# Substitutions in a minibinder against a hemerythrin domain-containing protein

Our target was a hemerythrin domain-containing protein from Chitinophagaceae, possibly just one domain of it.

Target sequence: MNEEKKPIKRSKELTPLSKEHHEGLLFGWKIKQGLKNGTDHALIARYIQWFWDNDLQMHFRKEEAILAPHLSGGNEWVQRMFADHAAIKVLVEQCAKTIDENSFIKLADAVHDHIRFEERILFPYAEKEIPAETLAAMFEELNKIDKKATWEDEFWMRK

Starting binder sequence: SRREENARELREARRELTRAFNDVYGGEGDLSRIPDPELRELWRHFMAEVDAELRAMEARMEAQLAAQ

Co-folded model of the target and the binder:
Amino acid sequence: MNEEKKPIKRSKELTPLSKEHHEGLLFGWKIKQGLKNGTDHALIARYIQWFWDNDLQMHFRKEEAILAPHLSGGNEWVQRMFADHAAIKVLVEQCAKTIDENSFIKLADAVHDHIRFEERILFPYAEKEIPAETLAAMFEELNKIDKKATWEDEFWMRK
Amino acid sequence: SRREENARELREARRELTRAFNDVYGGEGDLSRIPDPELRELWRHFMAEVDAELRAMEARMEAQLAAQ
């Protein structure tokens, strides 16, 4: 079994989505760091809702509106993308209701696993299936800069 | 000591964040060994974000220690 993680390749046209995935990996890490730091769970829950409202939801909408239409709707990986997006939305809602460590960890892990699936499986599939001209057009839409609200309470940095 | 504990916590935080990125992108974060230019740029971008977060965390830990 090959234990070393082979480096991915990434088309220039999908790099805007991959850069947004970096924020998702930081999001999961910040949640876990906050839990280790003993951060008030209510504060972590507010951060989760803020990230959903201001970052993650729009990221999912871009994938659904810009990427998915150029792939077969019957493809199992496209179907998994939509299923993961829906499941993560439910987990965000659960975090707001239960406000507990278990729901926070489940969300962080689901976001990490979803990003890994997209980077290692879905995006390579898309890069192979989608014609170069279409990828270039998608890049122009994906590369538009979204204004983001800022989150000021950096709870992951304090004990 | 508290300083030794802070150093251990920072190393662990760095390892966890680096592990998360490696699990997704591979390449071990060594830019000189990544032939794909787009992946090199993604790694560079992520490493800059990681470094900024960890430096801020280290600075806060030092400030807290100095206040005690």
């Amino acid at each position: 079994m090959n234990e070393e993680k082979k480096p991915i390749k990434r088309s220039k046209e999908l790099t805007p989505l991959s850069k947004e995935h970096h924020e998702g990996l930081l999001f999961g890490w910040k949640i876990k760091q906050g839990l280790k730091n003993g951060t008030d769970h209510a504060l972590i829950a507010r951060y989760i809702q803020w990230f959903w409202d201001n970052d993650l939801q729009m990221h999912f909408r871009k994938e659904e509106a810009i990427l998915a239409p150029h792939l077969s709707g019957g493809n199992e990986w496209v179907q998994r993308m939509f299923a993961d997006h829906a499941a993560i939305k439910v987990l965000v809602e659960q975090c707001a209701k239960t406000i507990d460590e278990n729901s926070f960890i489940k969300l962080a892990d689901a976001v990490h696993d979803h990003i890994r699936f997209e980077e290692r499986i879905l995006f390579p599939y898309a890069e192979k299936e989608i014609p170069a001209e279409t990828l270039a057009a998608m890049f122009e839409e994906l590369n538009k800069i979204d204004k983001k609200a800022t989150w000021e309470d950096e709870f992951w940095m304090r004990k | 000591s508290r300083r030794e504990e802070n150093a251990r916590e920072l190393r662990e935080a760095r390892r966890e964040l680096t592990r998360a990125f490696n699990d997704v992108y591979g390449g071990e974060g060594d830019l000189s060994r990544i032939p794909d230019p787009e992946l090199r740029e993604l790694w560079r971008h992520f490493m800059a974000e990681v470094d900024a977060e960890l430096r801020a965390m280290e600075a806060r830990m030092e400030a807290q220690l100095a206040a005690q």

Every structure and binding outcome here was predicted by computer, and none was measured.

## E16Q

The first step replaced Glu16, in the binder's first helix, with glutamine. The glutamate had formed a salt bridge with the target's Lys36.

Predicted binding was much stronger, and this design became the current lead. Gln16 hydrogen-bonded to target Trp29. Elsewhere, binder Asp36 gained a hydrogen bond to the backbone of target Arg10, while binder Glu12 lost its own bridge to Lys36. A neutral amide may suit the edge of a tryptophan better than a charged carboxylate does.

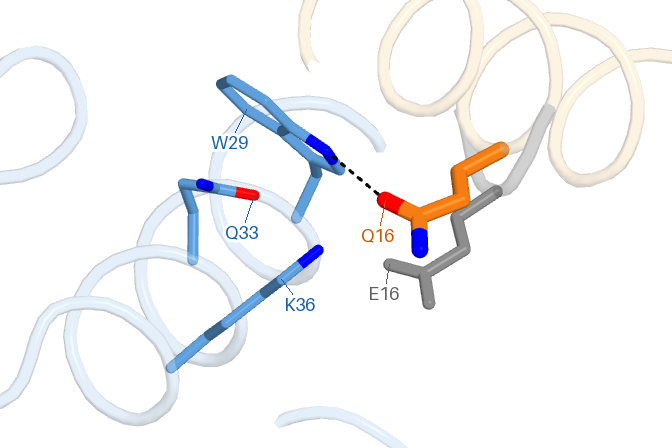
E16Q near target Trp29, Gln33 and Lys36, with the old side chain gray, the new one orange and target residues blue. Dashes in these pictures mark polar contacts in a single prediction; the text counts only contacts that most of the models share.

## E53Y

In the binder's second helix, Glu53 made a salt bridge to target Lys30 and a hydrogen bond to target Trp156. Substituting tyrosine left predicted binding essentially unchanged, so the current lead stayed. Tyr53 lay against both residues and hydrogen-bonded to Lys30, which perhaps made up for the lost charge pair.

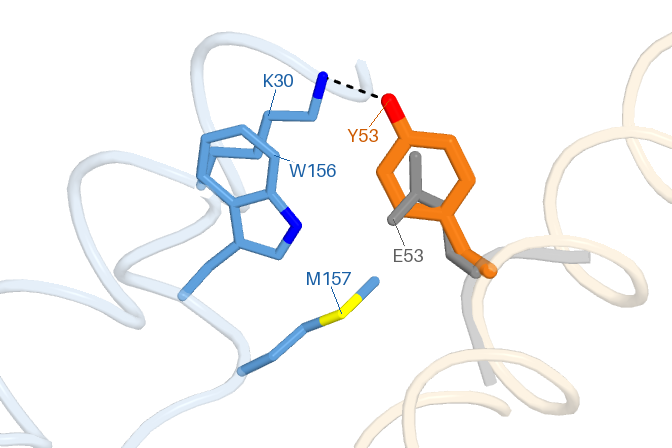
E53Y with target Lys30, Trp156 and Met157.

## Q16W

Next, binder Gln16, the hydrogen-bond partner of target Trp29, became tryptophan. This variant came out far behind in the prediction. The new ring rested on target Trp29 and Lys32 without that bond, and the binder's second helix lost contacts with target Leu26 and Met157. Bulk here probably disturbed how both helices sat.

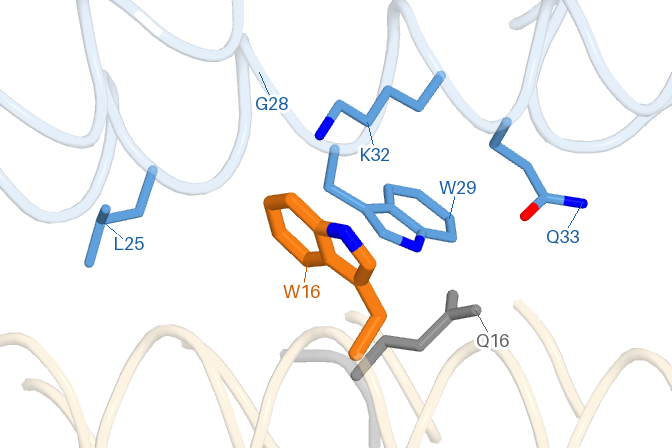
Q16W among target Leu25, Trp29, Lys32 and Gln33.

## E9K

This step reversed the charge of binder Glu9, a first-helix residue paired with the target's Lys159. The substitution was predicted to be neutral and was not kept. Lys9 only grazed Lys159, suggesting that the salt bridge to the very end of the target chain had been worth little.

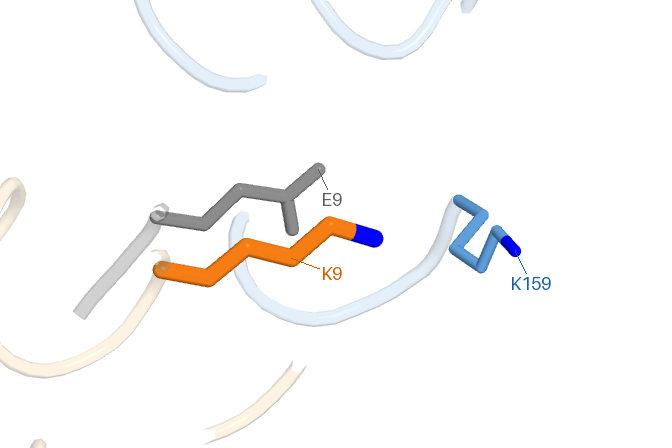
E9K beside target Lys159.

## A13T

Binder Ala13, also in the first helix, held its methyl group against target Trp29. With threonine there, the modelled interface deteriorated sharply. The binder could not be placed reliably, so we have no new contacts to interpret. One possibility is that a branched, more polar side chain fitted poorly against the ring.

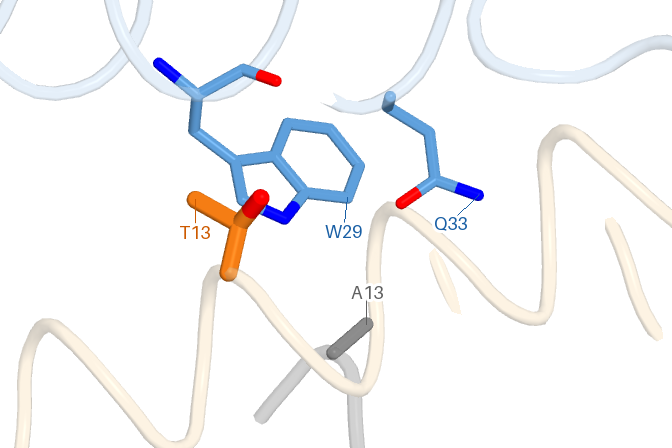
A13T laid onto the earlier design's pose, with target Trp29 and Gln33.

## E53D

Aspartate then shortened binder Glu53, which had reached target Lys30 and Trp156, while preserving its charge. Predicted binding was much weaker. Asp53 lost both partners and merely brushed target Met157, and binder Gln16 lost its bond to target Trp29. Since tyrosine had been tolerated, reach seemed to matter more than charge at this position.

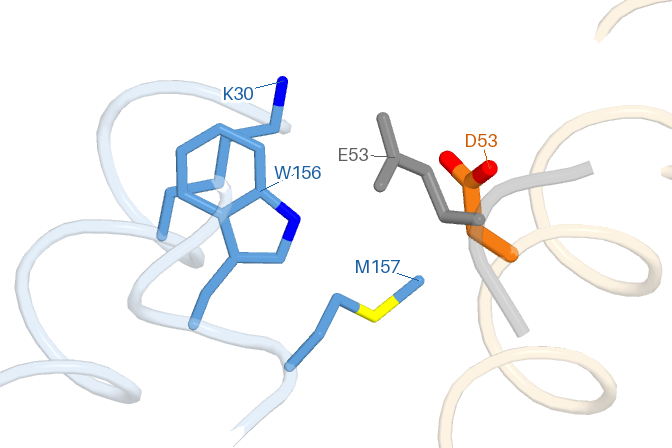
E53D with target Lys30, Trp156 and Met157.

## A13S

Serine added a hydroxyl to binder Ala13, the small residue lying against target Trp29. The substitution was predicted to be strongly deleterious.

Ser13 still touched Trp29, made a backbone hydrogen bond with it, and also bonded to target Gln33. Farther away, however, binder Asp36 and Glu38 lost contacts with target Lys9, Arg10 and Thr15. The new bonds may not have repaid those losses or the cost of partly burying a hydroxyl.

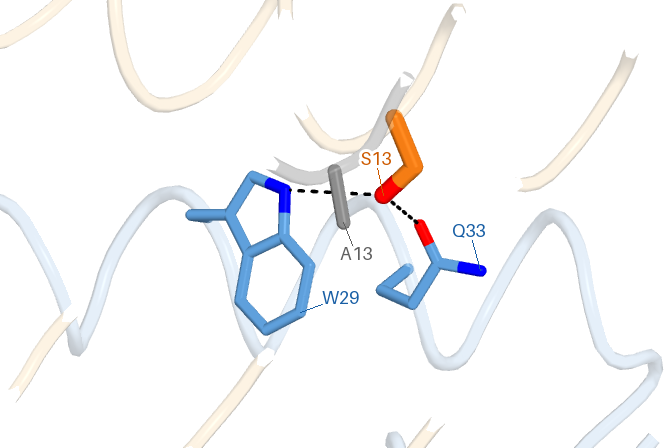
A13S next to target Trp29 and Gln33.

## E49P

Binder Glu49, midway along the second helix, touched target Leu26 and sat near the like charge of target Glu23. It was changed to proline, and predicted binding was greatly reduced. Pro49 made no lasting target contact, and binder His45 lost its hydrogen bond to target His22. Proline lacks the backbone NH that a helix uses for hydrogen bonding, so local distortion was a likely cause.

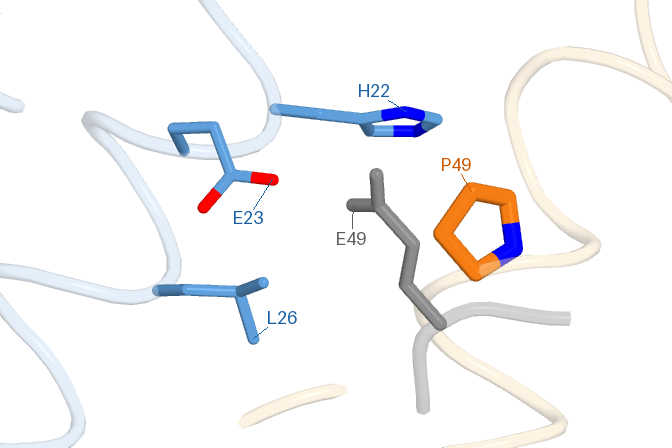
E49P with target His22, Glu23 and Leu26.

## F21H

Histidine took the place of binder Phe21, a first-helix residue that had leaned on target His22 in the starting design. The modelled interface deteriorated markedly. His21 hydrogen-bonded to His22 and touched target Leu25, but the binder shifted, and its Gln16 switched from target Trp29 to Lys36. The nonpolar phenyl ring may have helped hold the helices in position.

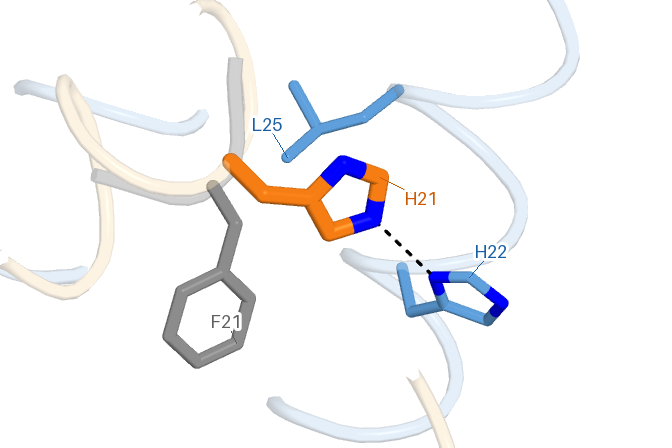
F21H beside target His22 and Leu25.

## E49Y

We return to binder Glu49, beside target Leu26 and Glu23, which this time became tyrosine. The variant came out about level in the prediction and was not retained. Tyr49 spread across target His22, Glu23 and Leu26 and hydrogen-bonded to Glu23. These contacts looked favorable and did not explain the absence of a gain.

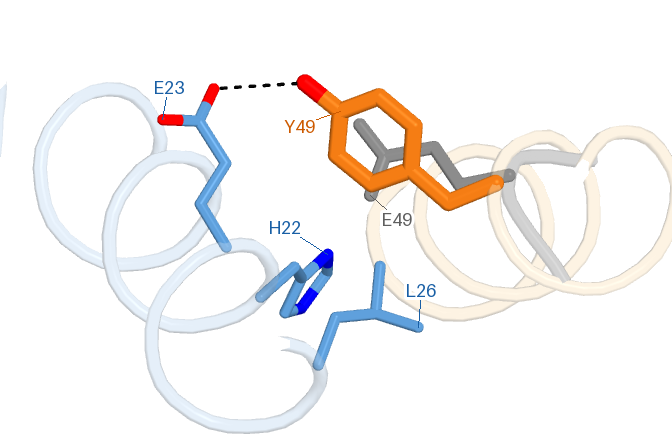
E49Y with target His22, Glu23 and Leu26.

## E5R

Near the start of the binder's first helix, Glu5 had no persistent contact with the target. Changing it to arginine left predicted binding about the same, and the current lead stood. Arg5 came close to the similarly charged target Lys159, but at this peripheral site any repulsion was probably small.

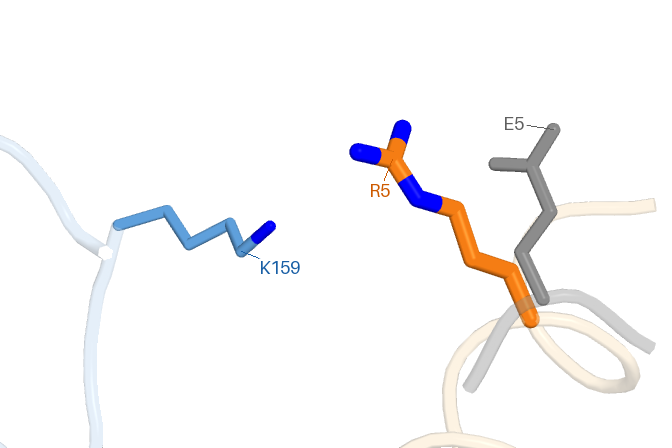
E5R near target Lys159.

## V24Y

Binder Val24, late in the first helix, nestled among target Leu25, Ile115, Arg116 and Glu119, with a backbone hydrogen bond to Arg120. This step made it tyrosine. Predicted binding was far weaker, and no dependable arrangement of the complex emerged. The ring was plausibly too large for the space that valine had filled.

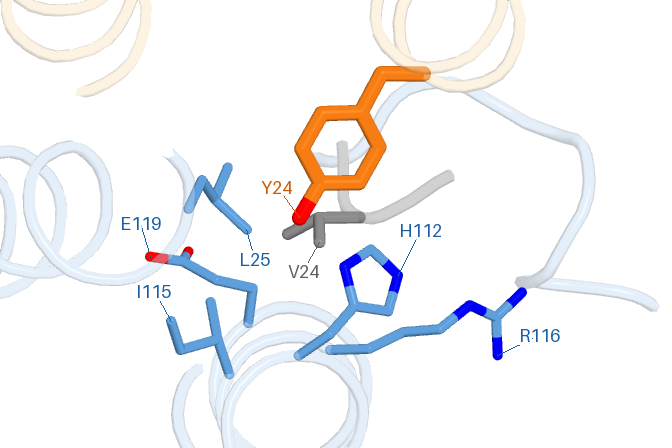
V24Y laid onto the earlier design's pose, with target Leu25, His112, Ile115, Arg116 and Glu119.

## R60Y

Toward the end of the second helix, binder Arg60 lay along target Met157 and Arg158. A tyrosine there came out far behind in the prediction. Tyr60 found no stable partner, and binder Gln16 lost its bond to target Trp29. The long, flexible arginine may have followed the target's terminal loop in a way that a rigid ring could not.

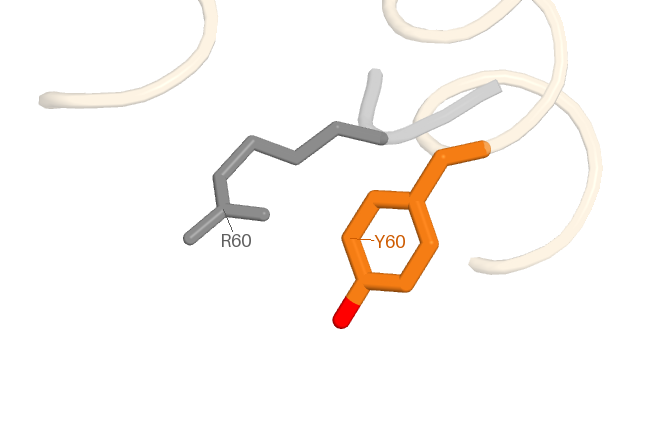
R60Y with the old binder laid onto the new pose and no target residue close enough to draw.

## V24T

Threonine was next at binder Val24, in the niche lined by target Leu25, Ile115, Arg116 and Glu119. This substitution was predicted to be neutral, and valine stayed. Thr24 kept the contacts with Ile115 and Glu119 and the backbone bond to target Arg120, but no longer touched Leu25 or Arg116. Threonine has nearly valine's shape, so size appeared more important here than polarity.

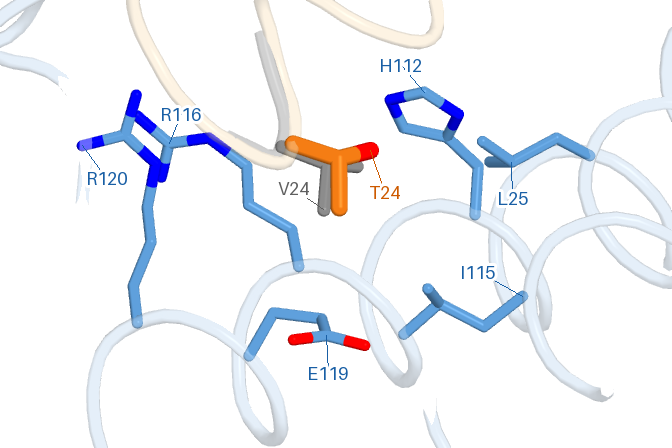
V24T among target Leu25, Ile115, Arg116, Glu119 and Arg120.

## D23H

The neighboring binder residue, Asp23, hydrogen-bonded to target His112 and held target Arg116 through a salt bridge and a backbone hydrogen bond. When it became histidine, predicted binding was severely reduced. His23 lost those partners and had only a glancing contact with target Lys32. A larger, mostly uncharged ring probably could not replace the carboxylate as an anchor.

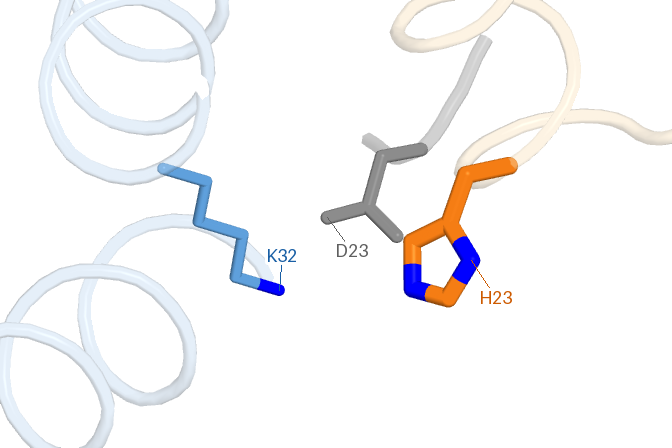
D23H with the old binder laid onto the new pose, near target Lys32.

## L39Y

Early in the second helix, binder Leu39 rested against Pro7 and Ile8 in a target loop. This step substituted tyrosine.

Predicted binding was improved, and the variant became the current lead, carrying E16Q/L39Y. Tyr39 touched the same residues, while binder Tyr25 gained a hydrogen bond to target His22 and binder Phe46 lost contact with target Leu26. That hydrogen bond had also appeared in neutral steps, so a likelier explanation was the fit of the ring itself, since aromatic faces often sit well against proline.

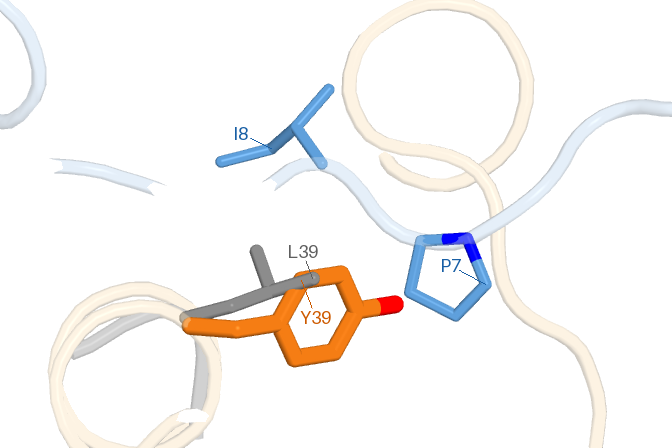
L39Y beside target Pro7 and Ile8.

## A13S with Tyr39 present

On the new lead, serine again replaced binder Ala13 where it met target Trp29. The modelled interface deteriorated badly, and this time the binder had no reliable placement. Together with the earlier serine and threonine results, this suggested that the site preferred a plain methyl group, although alanine's greater tendency to form a helix could also have mattered.

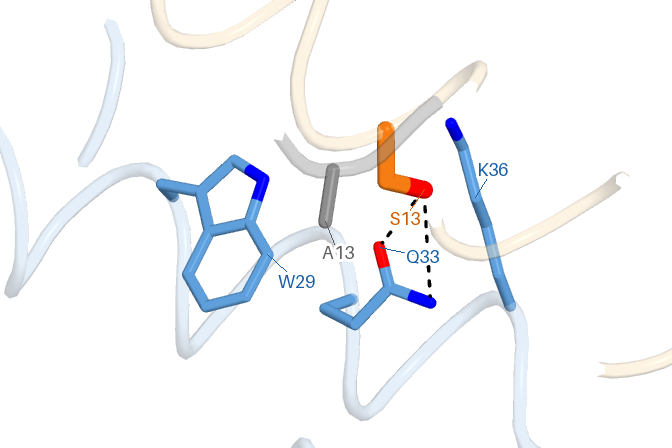
A13S with target Trp29, Gln33 and Lys36.

## D36W

In the loop between the binder's helices, Asp36 touched target Lys9 and hydrogen-bonded to the backbone of target Arg10. With tryptophan in its place, predicted binding was effectively unchanged, and the substitution was dropped. Trp36 covered target Pro7, Ile8 and Lys9, but the hydrogen bond disappeared and binder Tyr39 lost touch with Ile8. Gains and losses may have cancelled.

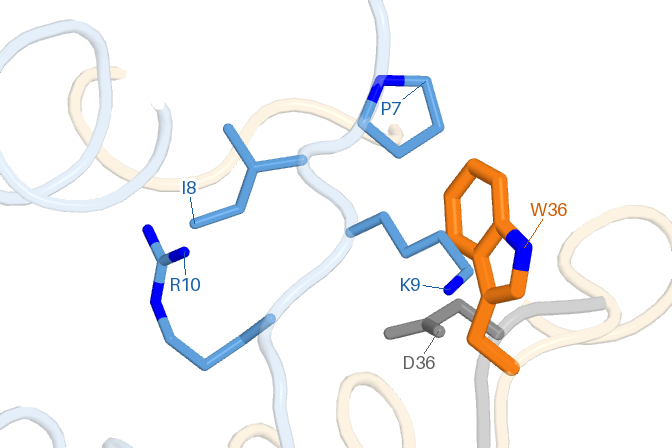
D36W along target Pro7, Ile8, Lys9 and Arg10.

## E49K

Lysine reversed the charge of binder Glu49, which still lay against target Leu26 and near target Glu23. The prediction put this variant on a par with the current lead, which was kept. Lys49 retained the Leu26 contact and formed a salt bridge with Glu23. Glutamate, tyrosine and lysine had all fared alike, so charge apparently counted for little here.

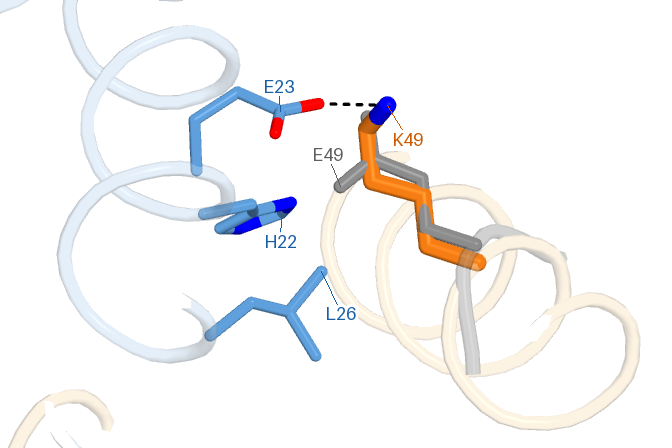
E49K with target His22, Glu23 and Leu26.

## E16Q/L39Y and what the target wants

The best design overall was E16Q/L39Y, which came out far ahead of the start in the prediction and had a confidently modelled interface.

Final binder sequence: SRREENARELREARRQLTRAFNDVYGGEGDLSRIPDPEYRELWRHFMAEVDAELRAMEARMEAQLAAQ

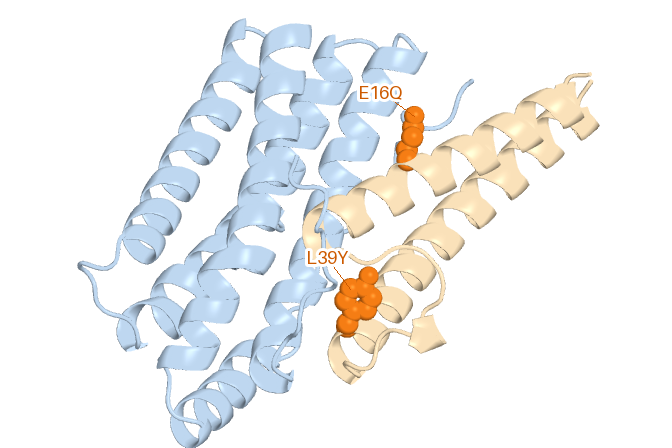
The whole final complex, with the target pale blue, the binder pale orange and the E16Q/L39Y side chains as orange spheres.

So what should we offer this target? Around its Trp29, the predictions favored alanine at binder position 13 and a neutral amide at 16. Near its His22, they preferred phenylalanine to histidine at 21. Facing its His112, Ile115 and Arg116, they favored aspartate at 23 and a small branched residue at 24. Binder Tyr25 bridged target Ile8, His22 and Glu119, though it was never varied.

On the binder's second helix, the predictions favored tyrosine at 39 against target Pro7 and Ile8, a side chain at 53 long enough to reach target Lys30 and Trp156, and arginine at 60 along target Met157. Binder positions 5, 9, 36 and 49 accepted quite different residues without a predicted gain.

The choices to avoid in the binder, by these predictions, were a hydroxyl at 13, large rings at 16, 24 or 60, histidine at 21 or 23, proline at 49, and a shortened side chain at 53.